The target was UPF0457 protein YnzG.

Target sequence: MLGINVEKSNENLIINWQLSKIEIPIKEINDVFLDPNYGGEEKSAVRIGFPYGSTDRVVIKTARNTYILFTTNPALIMSKIVS

Starting minibinder sequence: SELERFIREARREYEEILREMGLAENIPSEEEYEKYNLFAFDEETGKVLLIAKGLTDKEFRKLGEKMAEWLKRRRQ

A model of the two together, with the target as the first chain:
């Protein structure tokens, strides 16, 4: 299945798709939330995922960047981040 | 190979779409292309996964729609 997968490995949150990944030190994560209206005009954010009307967003704010994940299953992704 | 040809064609289309949208400054550098697989796709659903910086939500969704349209045309 093609899609964004999120997992924790020791000190990092790993966002991966196919053979690519982004690693975010967990200590750098300031906030994680679902808010379809947040960050819409924030051009500095790194947007990742399936940019179709049926996808929703998970926002990850870190010390260095804001990441916005476009996914069809935001609850699953949230549960992996906050667990 | 066919995958290498697909990636070259997708990259060309991605950059052309960005130029048409007035976003030429957001065309990824060679280092960015090498660092990430910017394109993942599912041929059965026609969905294309993207990663981008420097775009609003609206721009990102528009880019995705245009890439999906290109993929459908290419599959014929």
């Amino acid at each position: 299945m093609l899609g964004i997968n999120v997992e924790k490995s020791n000190e990092n949150l790993i966002i991966n798709w196919q053979l690519s990944k982004i690693e975010i030190p967990i200590k750098e994560i300031n906030d994680v939330f679902l808010d379809p209206n947040y960050g819409g005009e924030e051009k500095s954010a790194v947007r990742i995922g399936f940019p179709y009307g049926s996808t929703d967003r998970v926002v990850i704010k870190t010390a260095r960047n804001t990441y916005i994940l476009f996914t069809t299953n935001p609850a699953l992704i949230m549960s992996k981040i906050v667990s | 190979s066919e995958l290498e040809r697909f990636i070259r064609e997708a990259r060309r289309e991605y950059e052309e779409i960005l130029r048409e949208m007035g976003l030429a400054e957001n065309i990824p550098s060679e280092e960015e292309y090498e660092k990430y697989n910017l394109f993942a796709f599912d041929e059965e659903t026609g969905k294309v996964l993207l990663i981008a910086k420097g775009l609003t939500d609206k721009e990102f969704r528009k880019l995705g729609e245009k890439m999906a349209e290109w993929l459908k045309r290419r599959r014929q």

Every structure and binding effect described here was a computational prediction rather than a measurement.

## Step 1: D42W

With D42W installed, the design was predicted to be a superior binder. In helix 3 of the binder, D42 had rested against target L2, whereas the tryptophan lay against target G3 and F50. A large aromatic ring probably suited this nonpolar patch better than a carboxylate did. The variant became the template, the best design so far and the basis for further replacements.

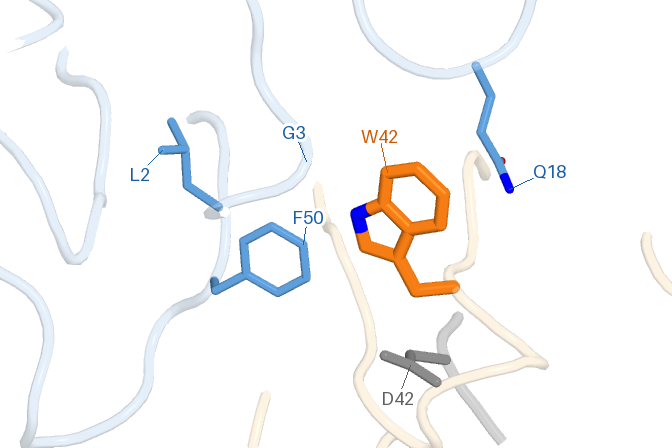
D42W is shown with the old side chain in gray, the new one in orange, and target L2, G3, Q18 and F50 in blue. Only one of the repeated predictions is pictured each time, with dashes for its possible hydrogen bonds; some don't hold up in repeat predictions, and the text doesn't count them.

## Step 2: T56V

Predicted affinity for the T56V variant fell sharply. Binder T56, in the loop just before helix 4, had contacted target E41 and K43, but the variant could not be placed reliably on the target. Valine resembles threonine in shape but lacks its hydroxyl, which may have capped the helix or suited the charged surroundings. The template kept T56.

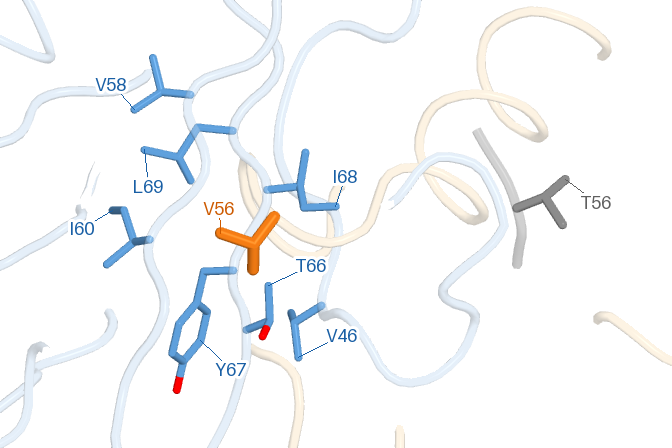
T56V is laid onto the template's pose, with target residues including V46, V58, I60 and I68.

## Step 3: L50W

Introducing L50W into the binder lowered its predicted affinity for the target. This strand residue kept its backbone hydrogen bond with target G49 but stopped packing against target P51. Binder W42 also lost target G3 and F50, and binder D57 lost its packing against target R57. The indole was probably too bulky to fit as leucine had, and it was not retained.

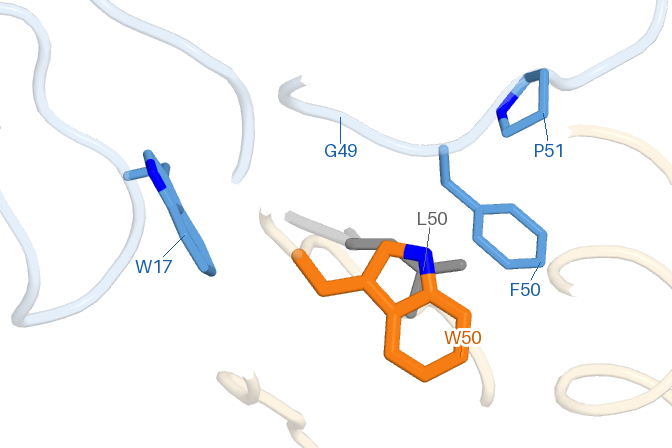
L50W is shown with target W17, G49, F50 and P51.

## Step 4: R61E

The computed verdict on R61E was that binding worsened. In helix 4, binder R61 had lain against target P51 and F70 and hydrogen-bonded to target T55, including its backbone. Glutamate kept only the P51 contact and formed a salt bridge with target R57, against which binder D57 no longer packed. The new charge pair apparently did not make up for arginine's reach and hydrogen-bond donors, and R61 stayed.

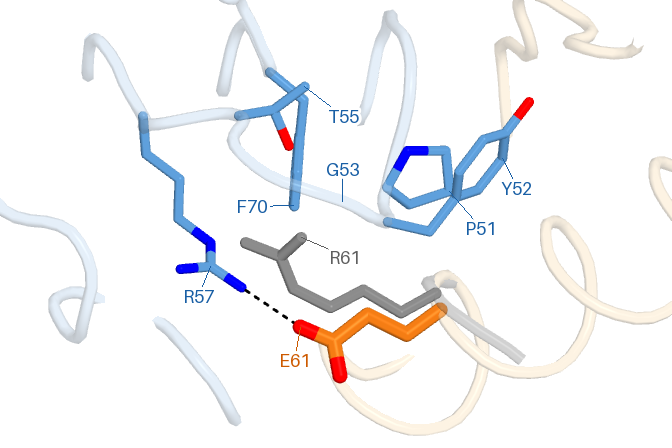
R61E is shown with target residues including P51, T55, R57 and F70.

## Step 5: T56S

In modelled binding, the T56S variant was impaired. Serine kept the loop's contact with target K43 but lost target E41, while binder E59 gained a salt bridge with target K43. The penalty was milder than with valine, suggesting that the hydroxyl mattered most and that threonine's methyl group also contributed. The template was unchanged.

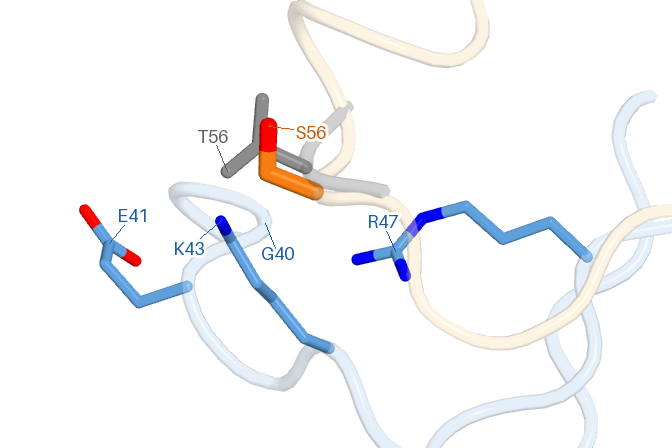
T56S is shown with target G40, E41, K43 and R47.

## Step 6: I51R

For the binder in complex with the target, I51R was predicted to be a strongly affinity-reducing change. From the binder's strand, I51 had packed against target W17 and I48, and with arginine no dependable complex emerged. Burying a charge against these hydrophobic residues was the likely cost. The replacement was discarded.

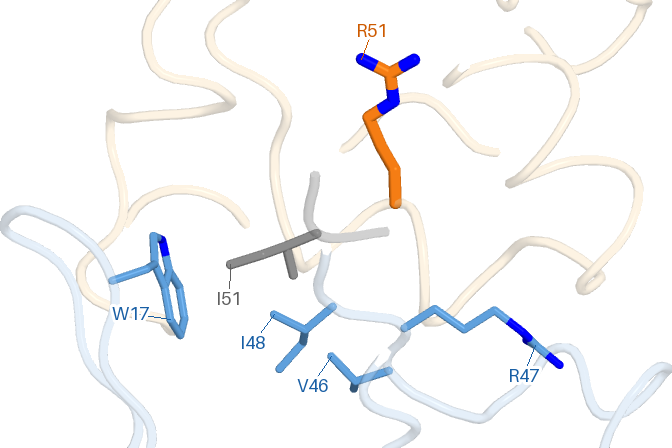
I51R is laid onto the template's pose, with target W17, V46, R47 and I48.

## Step 7: D57Q

With D57Q installed, the design was predicted to be a far inferior binder. At the start of helix 4, binder D57 had formed salt bridges with target R47 and R57 and a backbone hydrogen bond with target G40. The variant's position on the target was uncertain, plausibly because a longer, neutral side chain could not balance the arginines' charge. The template kept D57.

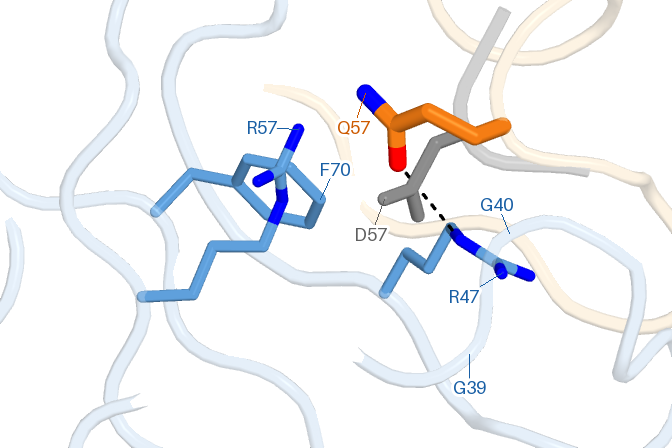
D57Q is shown with target G39, G40, R47, R57 and F70.

## Step 8: L49A

Predicted affinity for the L49A variant stayed about the same. In the loop before the binder's strand, L49 had touched target G3, W17, G49 and F50, of which alanine retained W17 and F50. Binder N37 gained a backbone hydrogen bond to target S20, and binder I51 reached target I22, which may have offset the lost packing. The template kept leucine.

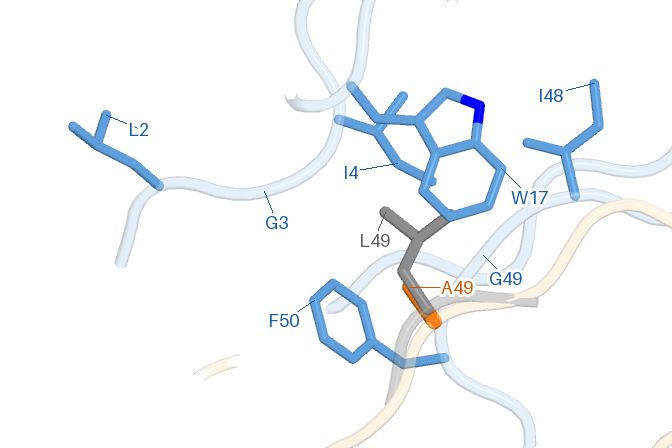
L49A is shown with target residues including G3, W17, G49 and F50.

## Step 9: G64F

Introducing G64F into the binder lowered its computed affinity. In helix 4, G64 had only grazed target P51 and Y52, whereas phenylalanine packed against these and target F50. Binder E59 gained a salt bridge with target K43, and binder R61 a hydrogen bond to the backbone of target P51. However, binder W42 lost target G3 and F50, and binder K47 lost target Y52. The ring may have crowded its neighbors, and it was not carried forward.

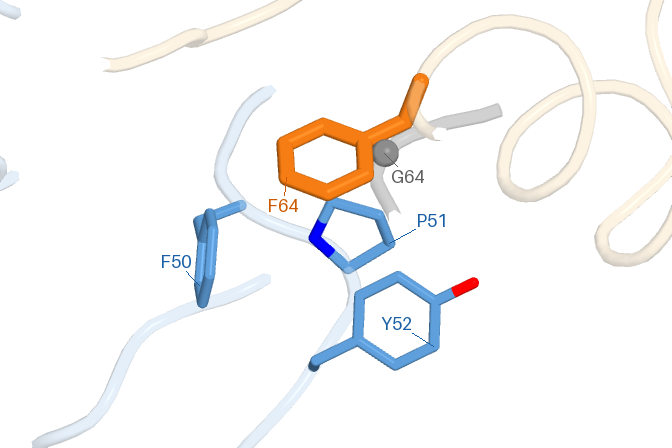
G64F is shown with target F50, P51 and Y52.

## Step 10: F60A

The predicted verdict on F60A was that binding worsened greatly. From helix 4, binder F60 had nestled among target R47, I48, P51 and F70. The alanine variant had no well-defined binding mode, probably because a methyl group left this largely hydrophobic site unfilled. The template kept F60.

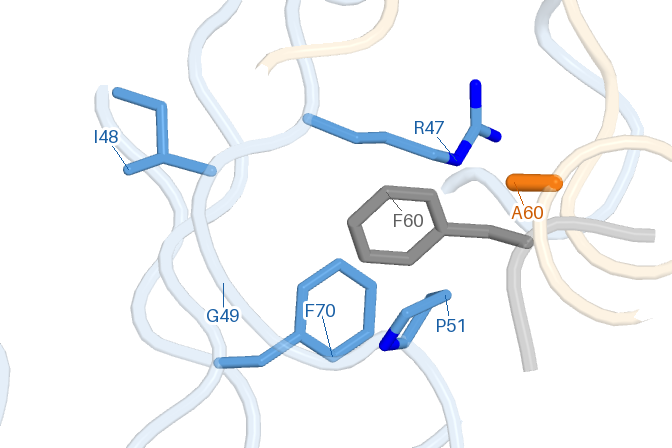
F60A is shown with target R47, I48, G49, P51 and F70.

## Step 11: F60T

In predicted binding, the F60T variant was severely impaired. No reliable arrangement replaced the ring's contacts with target R47, I48, P51 and F70. Threonine is larger than alanine, but it was probably still too short for the site, and it also added a polar group. It was not retained.

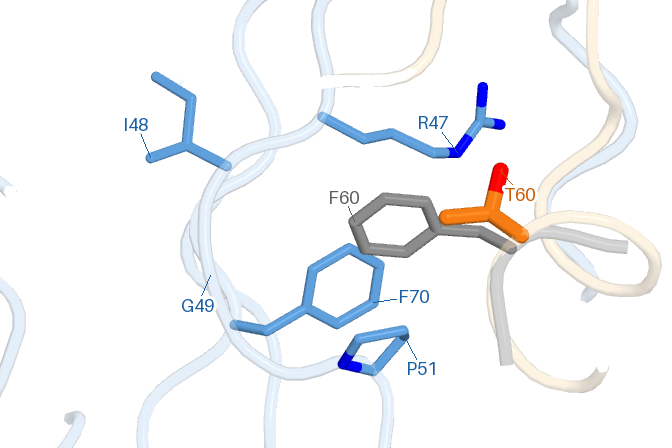
F60T is shown with target R47, I48, G49, P51 and F70.

## Step 12: F60I

For the complex, F60I was computed to be a strongly affinity-reducing change. Isoleucine preserved the hydrophobic character of binder position 60, yet the variant could not be confidently positioned. The site around target P51 and F70 therefore seemed to need the length or flat face of an aromatic ring as well. The template was unchanged.

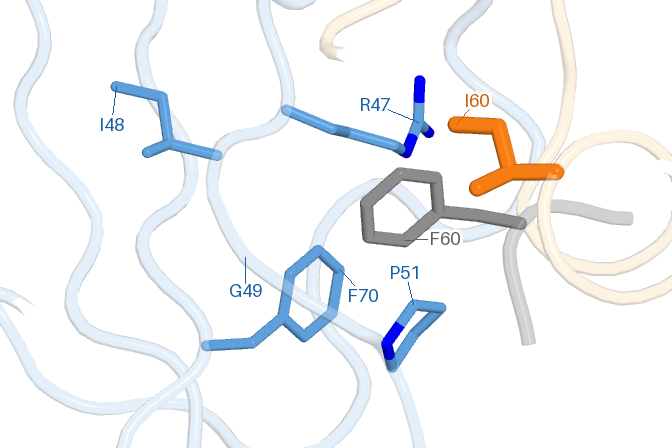
F60I is shown with target R47, I48, G49, P51 and F70.

## Step 13: D57W

With D57W installed, the design was expected to be a much poorer binder. Aspartate had sat against target G40 and paired with target R47 and R57, whereas tryptophan gave no trustworthy model of the complex. Together with D57Q, this suggested that the site favored a small, negatively charged residue. The replacement was discarded.

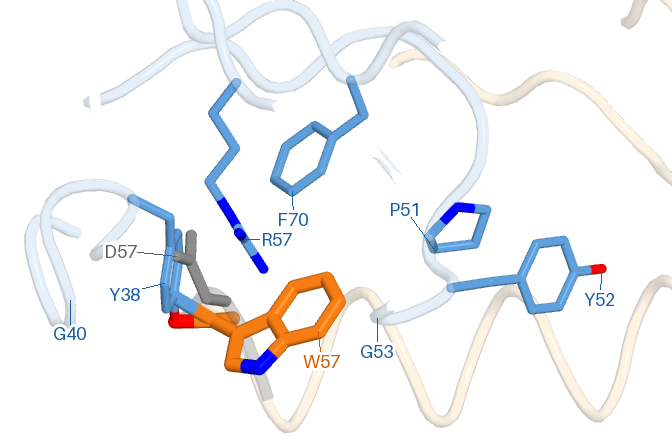
D57W is shown with target residues including Y38, G40, R57 and F70.

## Step 14: K53T

Predicted affinity for the K53T variant went up. In the loop after the binder's strand, K53 had leaned on target S44, while threonine hydrogen-bonded to the backbone of target S44 and A45. Binder Y36 gained packing against target W17, and binder F41 against target Q18, although binder W42 lost target G3 and F50. A compact side chain may have fitted this target loop more closely. The variant, carrying D42W+K53T, became the template.

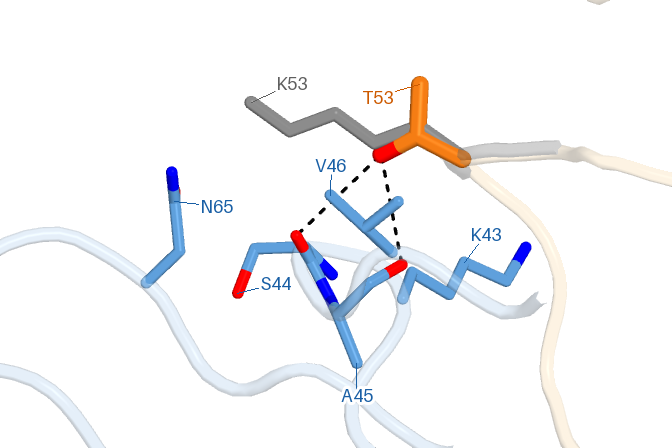
K53T is shown with target K43, S44, A45, V46 and N65.

## Step 15: F60S

Introducing F60S into the binder greatly lowered its predicted affinity. With a small polar residue in place of the ring that had met target R47, I48, P51 and F70, the binder had no clear placement. As with the earlier replacements here, loss of aromatic packing was the likely cause. The template kept F60.

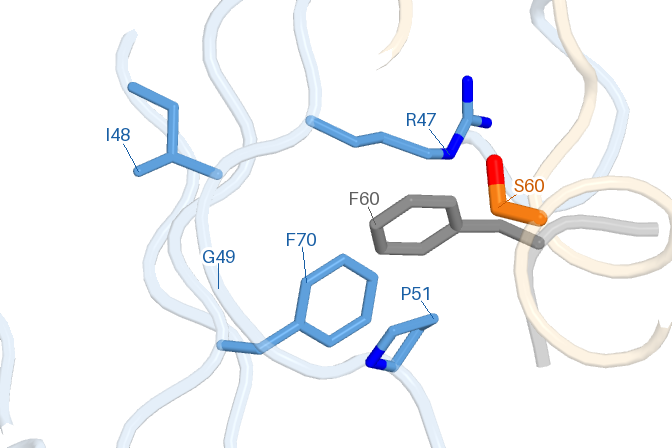
F60S is shown with target R47, I48, G49, P51 and F70.

## Step 16: F60I

The computed verdict on F60I, now made in the D42W+K53T template, was that binding worsened greatly. The bound arrangement was again unresolved. The altered loop at binder position 53 apparently had not eased the need for a ring beside target P51 and F70, and the template was unchanged.

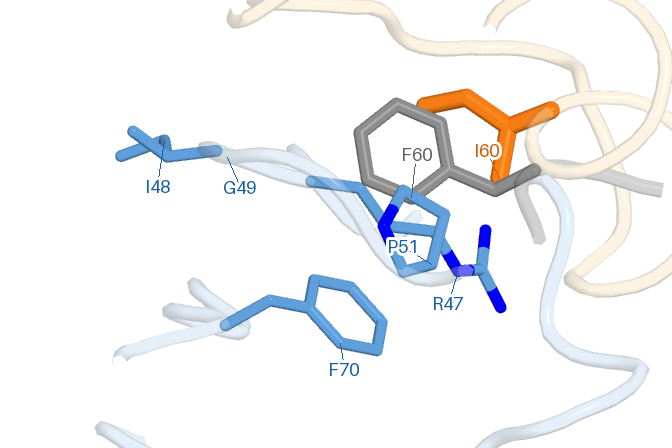
F60I is shown with target R47, I48, G49, P51 and F70.

## Step 17: G54S

In modelled binding, the G54S variant was severely impaired. This binder loop residue kept its backbone hydrogen bond with target K43. Binder T53 lost its hydrogen bond to the backbone of target S44, and binder R61 gained one to that of target Y52. These small shifts did not explain so large a penalty, though the loop may have needed a backbone conformation that favors glycine. G54 stayed.

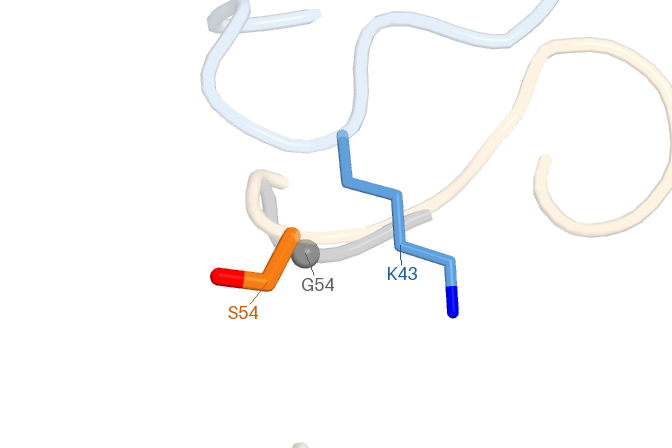
G54S is shown with target K43.

## Step 18: N26V

For the binder in complex with the target, N26V was predicted to be a strongly affinity-enhancing change. Neither asparagine nor valine at this binder loop position made lasting contact with the target. Elsewhere, binder T53 exchanged its hydrogen bonds to the backbone of target S44 and A45 for packing against target V46. The contacts did not account for the gain, which may have arisen within the binder's own fold. The replacement was kept.

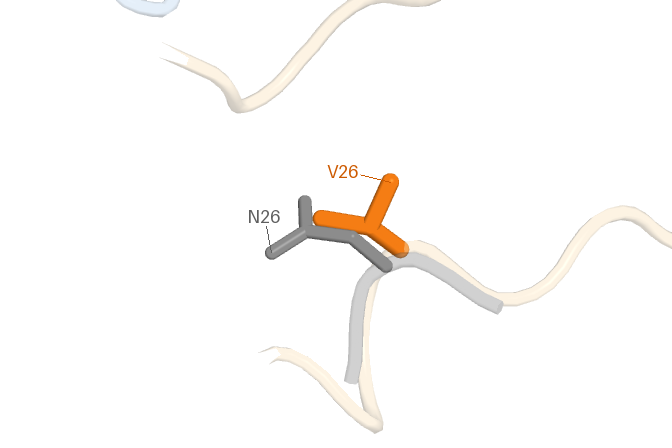
N26V is shown with no target residue close enough to be drawn.

## The resulting design

The best design overall carried N26V+D42W+K53T. It was predicted to bind far better than the starting design, and its interface was modelled with confidence.

Final sequence: SELERFIREARREYEEILREMGLAEVIPSEEEYEKYNLFAFWEETGKVLLIATGLTDKEFRKLGEKMAEWLKRRRQ

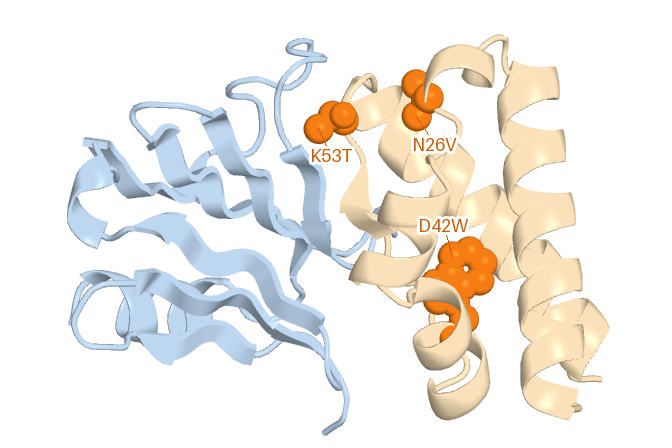
The whole final complex is shown with the target in pale blue, the binder in pale orange, and the side chains that differ from the start as orange spheres.

## What the predictions favored

The predictions favored a binder that paired a short strand with the target's backbone, through binder L50 and A52 opposite target G49 and R47, and then turned into a helix. That helix needed a small acidic side chain, binder D57, against target R47 and R57, and an aromatic ring, binder F60, among target R47, I48, P51 and F70. Binder R61, long and able to donate hydrogen bonds to target T55, was preferred to glutamate.

In the binder's strand, medium-sized hydrophobic residues were favored, with L50 against target P51 and I51 against target W17 and I48. The following loop did best with threonine at 53, glycine at 54 and threonine at 56. Binder position 49 tolerated alanine. Tryptophan at 42 and valine at 26 each improved predicted binding, but neither made steady contact with the target in the final complex, so any benefit there may have been indirect.

The binder changes to avoid, by these predictions, were smaller nonaromatic residues at 60, larger neutral residues at 57, a positive charge at 51, a negative charge at 61, and loss of the glycine at 54 or the threonine at 56. Bulky aromatic rings at 50 and 64 were also disfavored, even where the ring added contacts of its own.